Substitutions in a minibinder against a Flavobacteriaceae OmpA family protein

Target sequence: MNDFAKSILFDTGKSTIKQVSFGTLASIKSVMNEYPFAKFRIEGHTDSTGSLATNERLSKERAAAVKDYLIANGVDASRLESEGFGPSRPVADNKTAAGRAQNRRTEVVVIK

Starting binder, 68 residues: PLPSPAALARNPEYLQYVLRRRLIRQIIRQYRRRGEEPPPGAESSPDLIPPPGLPEPPLTPEEEADDQ

Computed backbone of the complex, before any changes:
């Protein structure tokens, strides 16, 4: 298992974080506060539908929105990176609706 | 012997595990607070199992309250 609602949610085509995601973000911030020397990358991902150019832009903007939220909520900017990967790193089958939902995700990866 | 707390705090693999464990446990907690069963696979998730040679992290106060 890896992605049950661990995703930060956005409206279709948008980069504004939906309010239902703030519990998840609070848990992420809690870990970041517990380990103040650690650095993280926020990684944005899409499913394979739509154009590559749109998906690369959206994934990058969404990752940056999560990063900016964490900074606004007290995480040191020097500890965070963001990157968008569009559809290039699927974790499930893009041929099914369930797989596409799993691929539409934002991950937090420990860098160091 | 288990790594010291200071060594664990600098170990990226351990921190990634702590983060993933925290997130899956929060998801399970949210479903149970609503009186719902967690999604299939959540309670058997590999995210709950520490990597070889690494311990489970201490429970948070919220997790301790849920386990009462």
């Amino acid at each position: 298992m890896n992605d049950f609602a661990k995703s930060i949610l956005f409206d279709t085509g948008k980069s504004t974080i939906k309010q239902v995601s703030f519990g998840t973000l609070a848990s992420i911030k809690s870990v970041m506060n517990e380990y103040p020397f650690a650095k993280f990358r926020i990684e944005g991902h899409t499913d394979s539908t739509g154009s590559l150019a749109t998906n690369e832009r959206l994934s990058k903007e969404r990752a940056a929105a999560v990063k900016d939220y964490l900074i606004a909520n007290g995480v040191d900017a020097s500890r965070l990176e963001s990157e968008g990967f569009g559809p290039s790193r699927p974790v499930a089958d893009n041929k099914t609706a369930a797989g596409r939902a799993q691929n539409r995700r934002t991950e937090v990866v420990v860098i160091k | 012997p288990l790594p010291s707390p200071a060594a664990l705090a600098r170990n990226p693999e351990y921190l990634q595990y702590v983060l993933r464990r925290r997130l899956i446990r929060q998801i399970i907690r949210q479903y149970r607070r609503r009186g719902e069963e967690p999604p299939p696979g959540a309670e058997s998730s590999p995210d709950l199992i520490p990597p070889p040679g690494l311990p489970e992290p201490p429970l948070t106060p919220e997790e301790e309250a849920d386990d009462q």

The site on this OmpA family protein spans a helix bearing Ser27, Ile28, Ser30, Val31 and Glu34, a strand bearing Val108 to Val110, and loops bearing Phe4, Ala5 and Tyr35. The binder meets it mainly through its second helix. All structures and binding effects described here are computed, not measured.

The first mutant changes binder valine 18 to histidine, and the predicted effect on binding, judged against the starting design, is a reduction. Val18 rests against target Tyr35. His18 keeps that contact, adds a hydrogen bond to it and reaches target Val31, while binder Gln26 gains a hydrogen bond to target Ser27. These gains leave the decline unexplained.

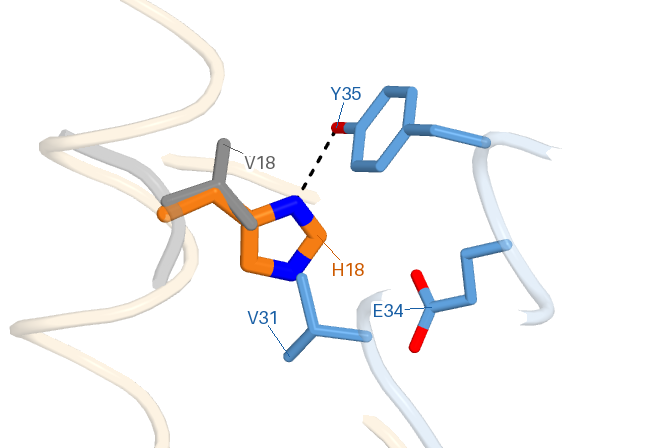
Valine 18 to histidine beside target Val31, Glu34 and Tyr35, with the old side chain gray, the new one orange and target residues blue. Each close-up shows one of several predicted models, with close polar atoms joined by dashes; the text goes by what most predictions agree on, which may be fewer bonds.

Changing binder valine 18 to alanine and isoleucine 27 to valine gives a mutant expected to bind less tightly than the starting design. It has no reliable modelled pose. Both side chains shrink, which may thin the packing of position 18 on target Tyr35 and of position 27 on target Phe4 and Ala5.

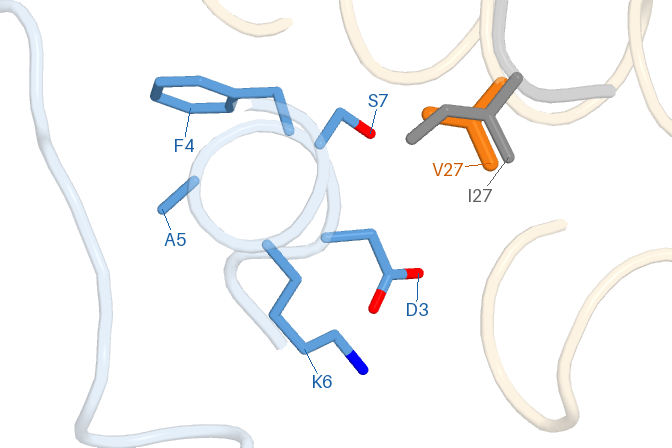
Isoleucine 27 to valine, with target residues Asp3 through Ser7.

The sequence with aspartate 47 changed to glutamate is predicted to bind with about unchanged tightness. This binder loop position has no consistent target contact, and the longer side chain, with the same charge, only grazes target Met1.

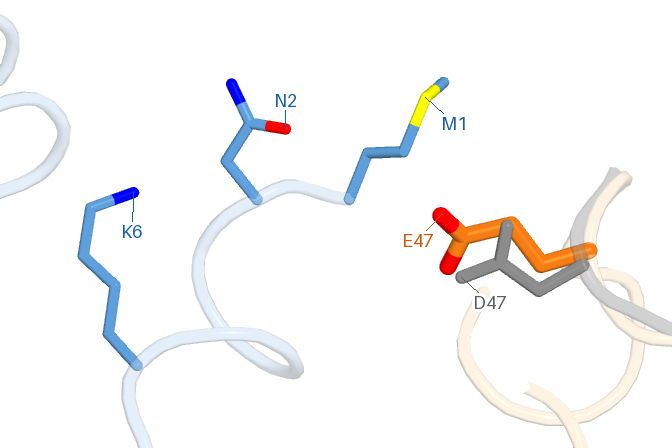
Aspartate 47 to glutamate, with target Met1, Asn2 and Lys6.

The effect of changing binder leucine 15 to serine and isoleucine 27 to tryptophan is a large reduction in predicted binding. No dependable pose emerges. Leu15 lies against target Tyr35 and Val110, a greasy surface that a small polar serine probably covers poorly, and tryptophan may crowd target Phe4 and Ala5. Either could be responsible.

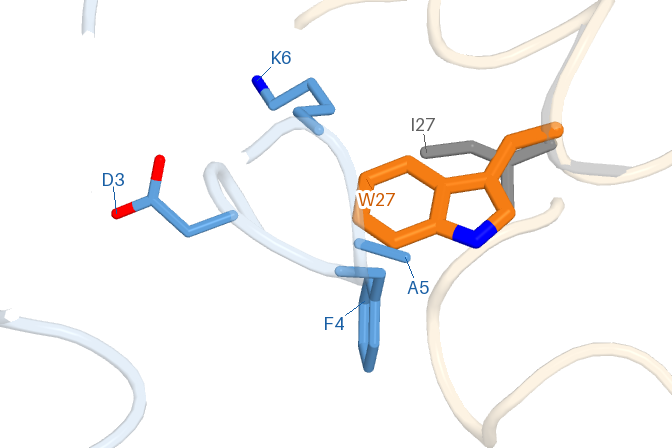
Isoleucine 27 to tryptophan, laid onto the earlier design's pose, with target Asp3, Phe4, Ala5 and Lys6.

With binder glutamine 26 changed to histidine, the mutant is expected to bind more tightly. Gln26 only brushes target Ser27, whereas His26 settles against target Gly23. Glycine leaves the helix surface exposed, which plausibly suits a flat ring. This becomes the best design so far.

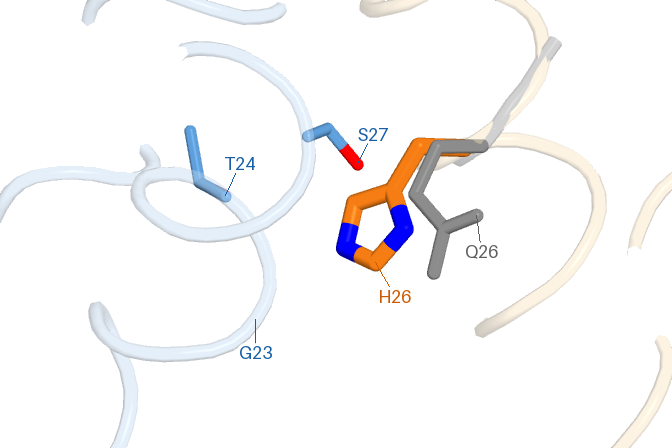
Glutamine 26 to histidine, with target Gly23, Thr24 and Ser27.

The sequence carrying leucine 23 to alanine and alanine 42 to glycine binds more loosely in the prediction than the best design so far. Binder Leu23 lies on target Ser27 and Ile28, but Ala23 touches target Phe4 instead, and binder Val18 picks up target Val31. Position 42 makes no lasting contact before or after, so lost leucine packing is the likelier cause, though a more flexible loop could contribute.

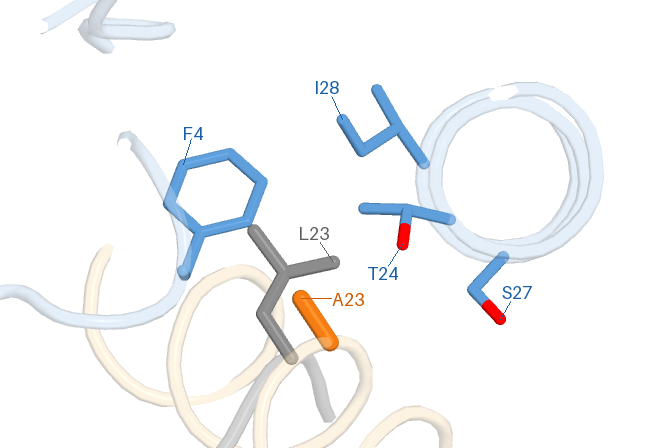
Leucine 23 to alanine, with target Phe4, Thr24, Ser27 and Ile28.

Pairing binder arginine 22 to glycine with leucine 23 to alanine brings a large reduction in predicted binding. The pose becomes uncertain. Arg22 hydrogen bonds to target Ser30, lies along Val31 and forms a salt bridge with Glu34. Glycine offers none of this and tends to destabilize helices, which probably compounds the loss of Leu23.

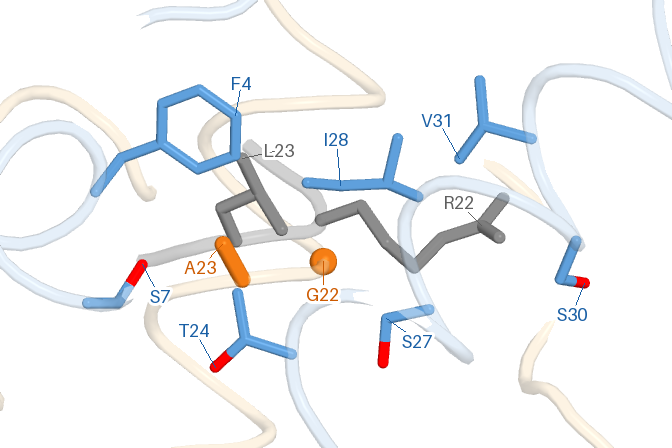
Leucine 23 to alanine and arginine 22 to glycine, with target residues including Ser27, Ile28, Ser30 and Val31.

A mutant with binder proline 12 and glutamine 16 both changed to tryptophan is expected to bind far less tightly. The model cannot place it with confidence. Pro12 sits against target Lys112, and Gln16 hydrogen bonds to the backbone of target Val108 and Val110. An amide can both donate and accept bonds along a strand edge, whereas tryptophan can only donate, and the rings may be too bulky.

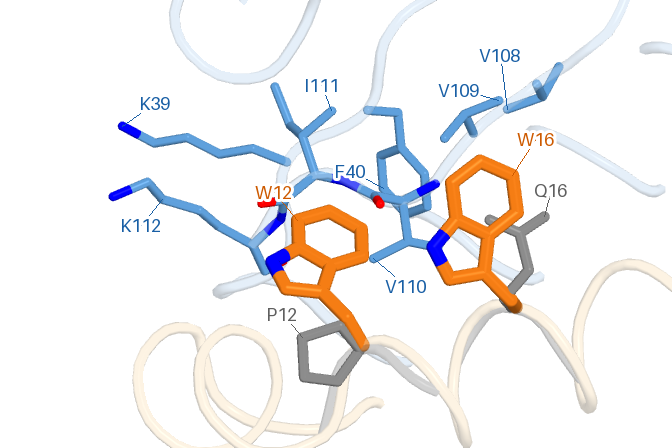
Glutamine 16 and proline 12 to tryptophan, laid onto the earlier design's pose, with target Phe40 and Val108 through Lys112.

The sequence with leucine 19 to asparagine and arginine 20 to tyrosine is predicted to bind much more loosely. Again there is no trustworthy pose. Binder Leu19 nestles among target Ile28, Val31 and Val108, while Arg20 has no stable contact. Placing a polar amide in that hydrophobic cluster is the more probable cause, although it is not tested alone.

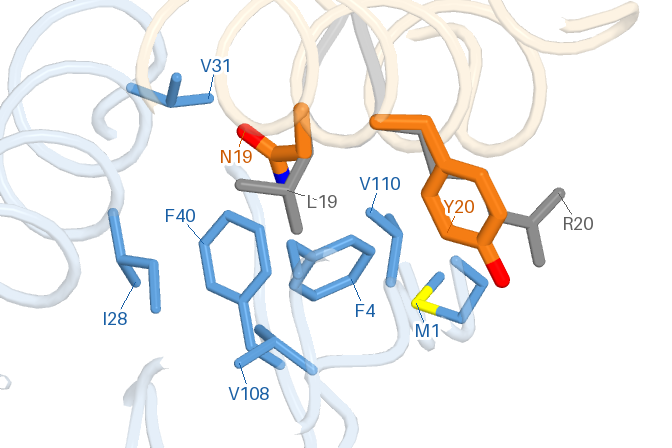
Leucine 19 to asparagine and arginine 20 to tyrosine, laid onto the earlier design's pose, with target residues including Ile28, Val31 and Val108.

For binder glutamine 16 to tyrosine with leucine 23 to lysine, the computed effect on binding is a large reduction. No clear pose is found. Tyrosine is unlikely to reproduce glutamine's bonds to the target strand, and lysine brings a charge to where leucine meets target Ile28. Their separate costs are unknown.

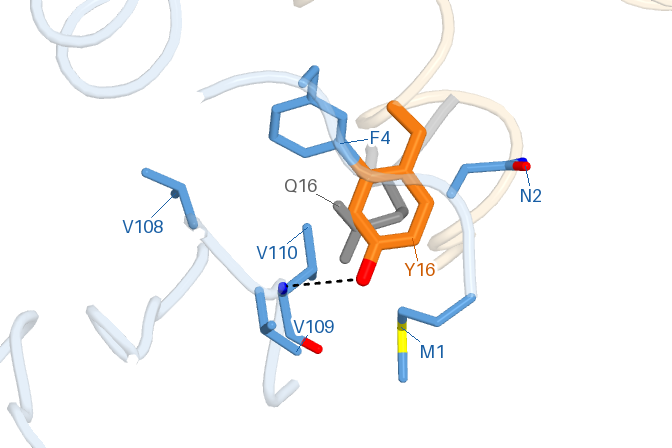
Glutamine 16 to tyrosine, with target residues including Val108, Val109 and Val110.

The mutant combining glutamate 36 to arginine and proline 40 to alanine is expected to bind more tightly. Neither binder loop position holds a target contact beforehand. Arg36 still has none, Ala40 just skims target Phe4, and binder Val18 gains target Val31. These small shifts do not clearly explain the improvement, and both substitutions are carried forward.

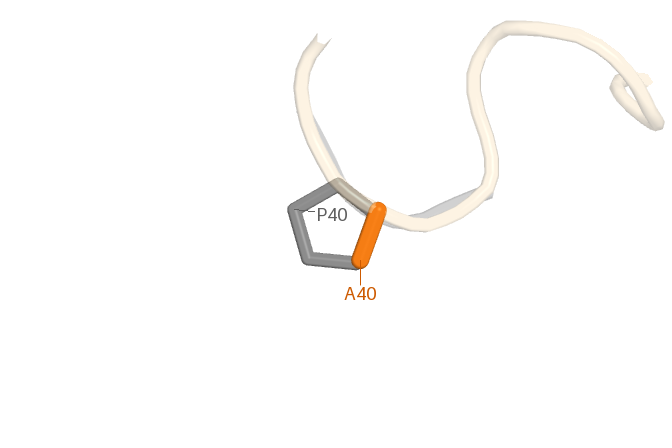
Proline 40 to alanine, with no target residue close enough to draw.

The sequence with binder leucine 15 changed to isoleucine binds more tightly in the prediction. Ile15 keeps leucine's contacts with target Tyr35 and Val110 and adds Ala38 and Phe40, suggesting that its branching fits this hydrophobic patch better. Nearby, binder Arg10 gains target Phe37, and binder Tyr14 and Val18 meet target Tyr35 as binder Ala9 leaves it. This is now the best design so far.

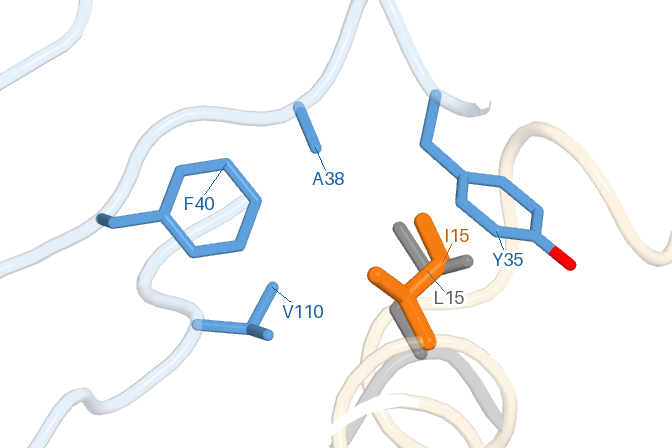
Leucine 15 to isoleucine, with target Tyr35, Ala38, Phe40 and Val110.

The predicted effect of binder arginine 34 to asparagine is neutral. Neither side chain engages the target. A close approach of like charges between binder Arg20 and target Lys6 disappears without evident benefit, and the substitution is not kept.

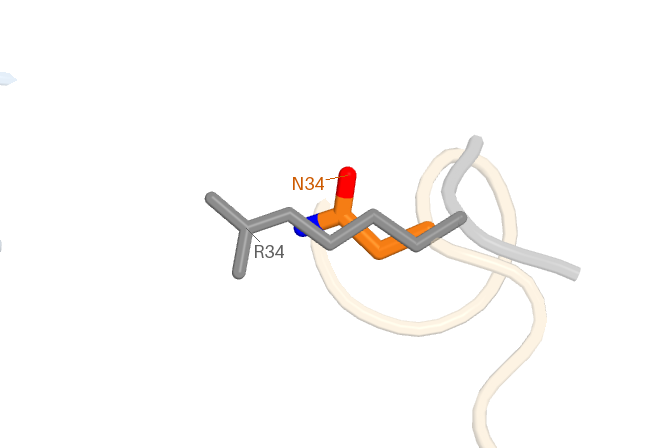
Arginine 34 to asparagine, with no target residue close enough to draw.

With binder glutamine 30 changed to glutamate, the mutant is expected to bind about as tightly as the best design so far. The position makes no persistent contact with or without the charge. Binder Arg20 again parts from target Lys6, and this substitution is also left behind.

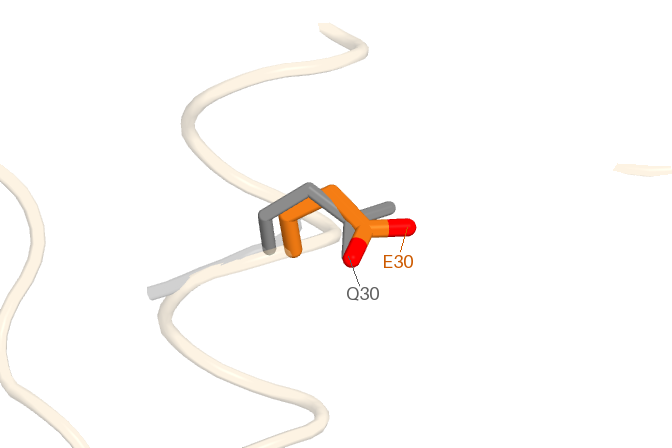
Glutamine 30 to glutamate, with no target residue close enough to draw.

The sequence with valine 18 to histidine and isoleucine 27 to asparagine is predicted to bind more tightly. Binder His18 gives up valine's contact with target Val31 but hydrogen bonds to Tyr35. Binder Asn27 trades packing on target Ala5 for a hydrogen bond to the Phe4 backbone and contact with Lys6. Binder His26 adds packing and a backbone hydrogen bond at target Thr24, binder Ser45 meets target Phe4, and the Arg20 approach to Lys6 is gone. Both substitutions are kept. Since His18 alone lowers predicted binding in the starting design, the gain may come from Asn27, the pairing or the changed background.

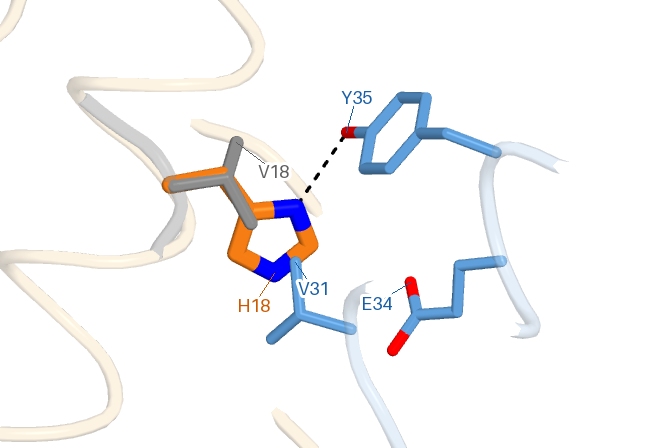
Valine 18 to histidine, with target Val31, Glu34 and Tyr35.

Changing binder leucine 8 to methionine reduces predicted binding. Both side chains, in the first helix, only graze target Tyr35. Binder Asn27 loses its contact with target Lys6, but the local contacts offer no clear reason.

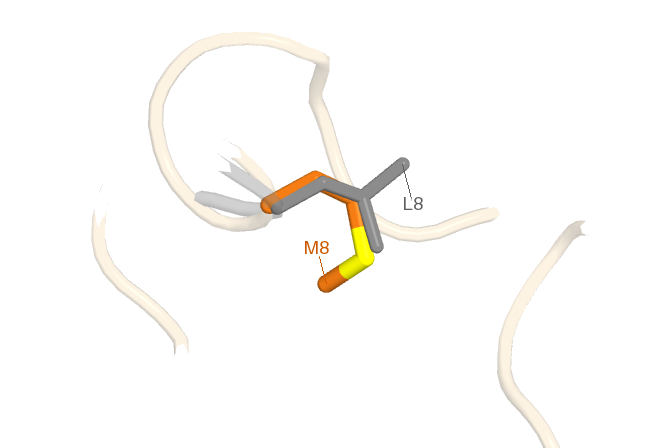
Leucine 8 to methionine, with no target residue close enough to draw.

The best design overall carries Ile15, His18, His26, Asn27, Arg36 and Ala40. It has a confidently modelled interface and is predicted to bind far better than the start.

Final binder: PLPSPAALARNPEYIQYHLRRRLIRHNIRQYRRRGREPPAGAESSPDLIPPPGLPEPPLTPEEEADDQ

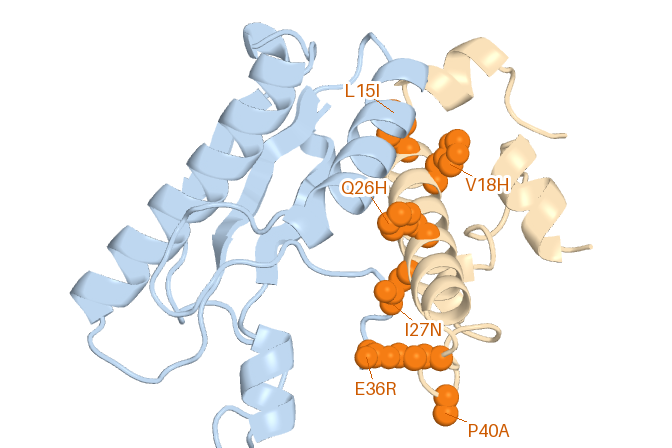
The final complex, with the target pale blue, the binder pale orange and side chains that differ from the start as orange spheres.

The predictions favor a binder helix with hydrophobic side chains at 15, 19 and 23, covering target Tyr35, Phe40, Val110, Val108, Val31 and Ile28, with isoleucine preferred to leucine at 15. Around these they favor Gln16 bonding to the target strand's backbone, Arg22 pairing with target Glu34, and His26 lying against target Gly23 and Thr24. The support for Gln16, Leu19, Arg22 and Leu23 comes from paired substitutions, so their individual worth is uncertain. His18 at target Tyr35 and Asn27 at the target Phe4 backbone are favored as a pair.

The predictions argue against small, polar or charged replacements at the hydrophobic positions, aromatic rings at 16 and glycine at 22. The substitutions tried at 30, 34 and 47 make little difference, but those at 8, 36 and 40 show that positions with little target contact can still shift predicted binding.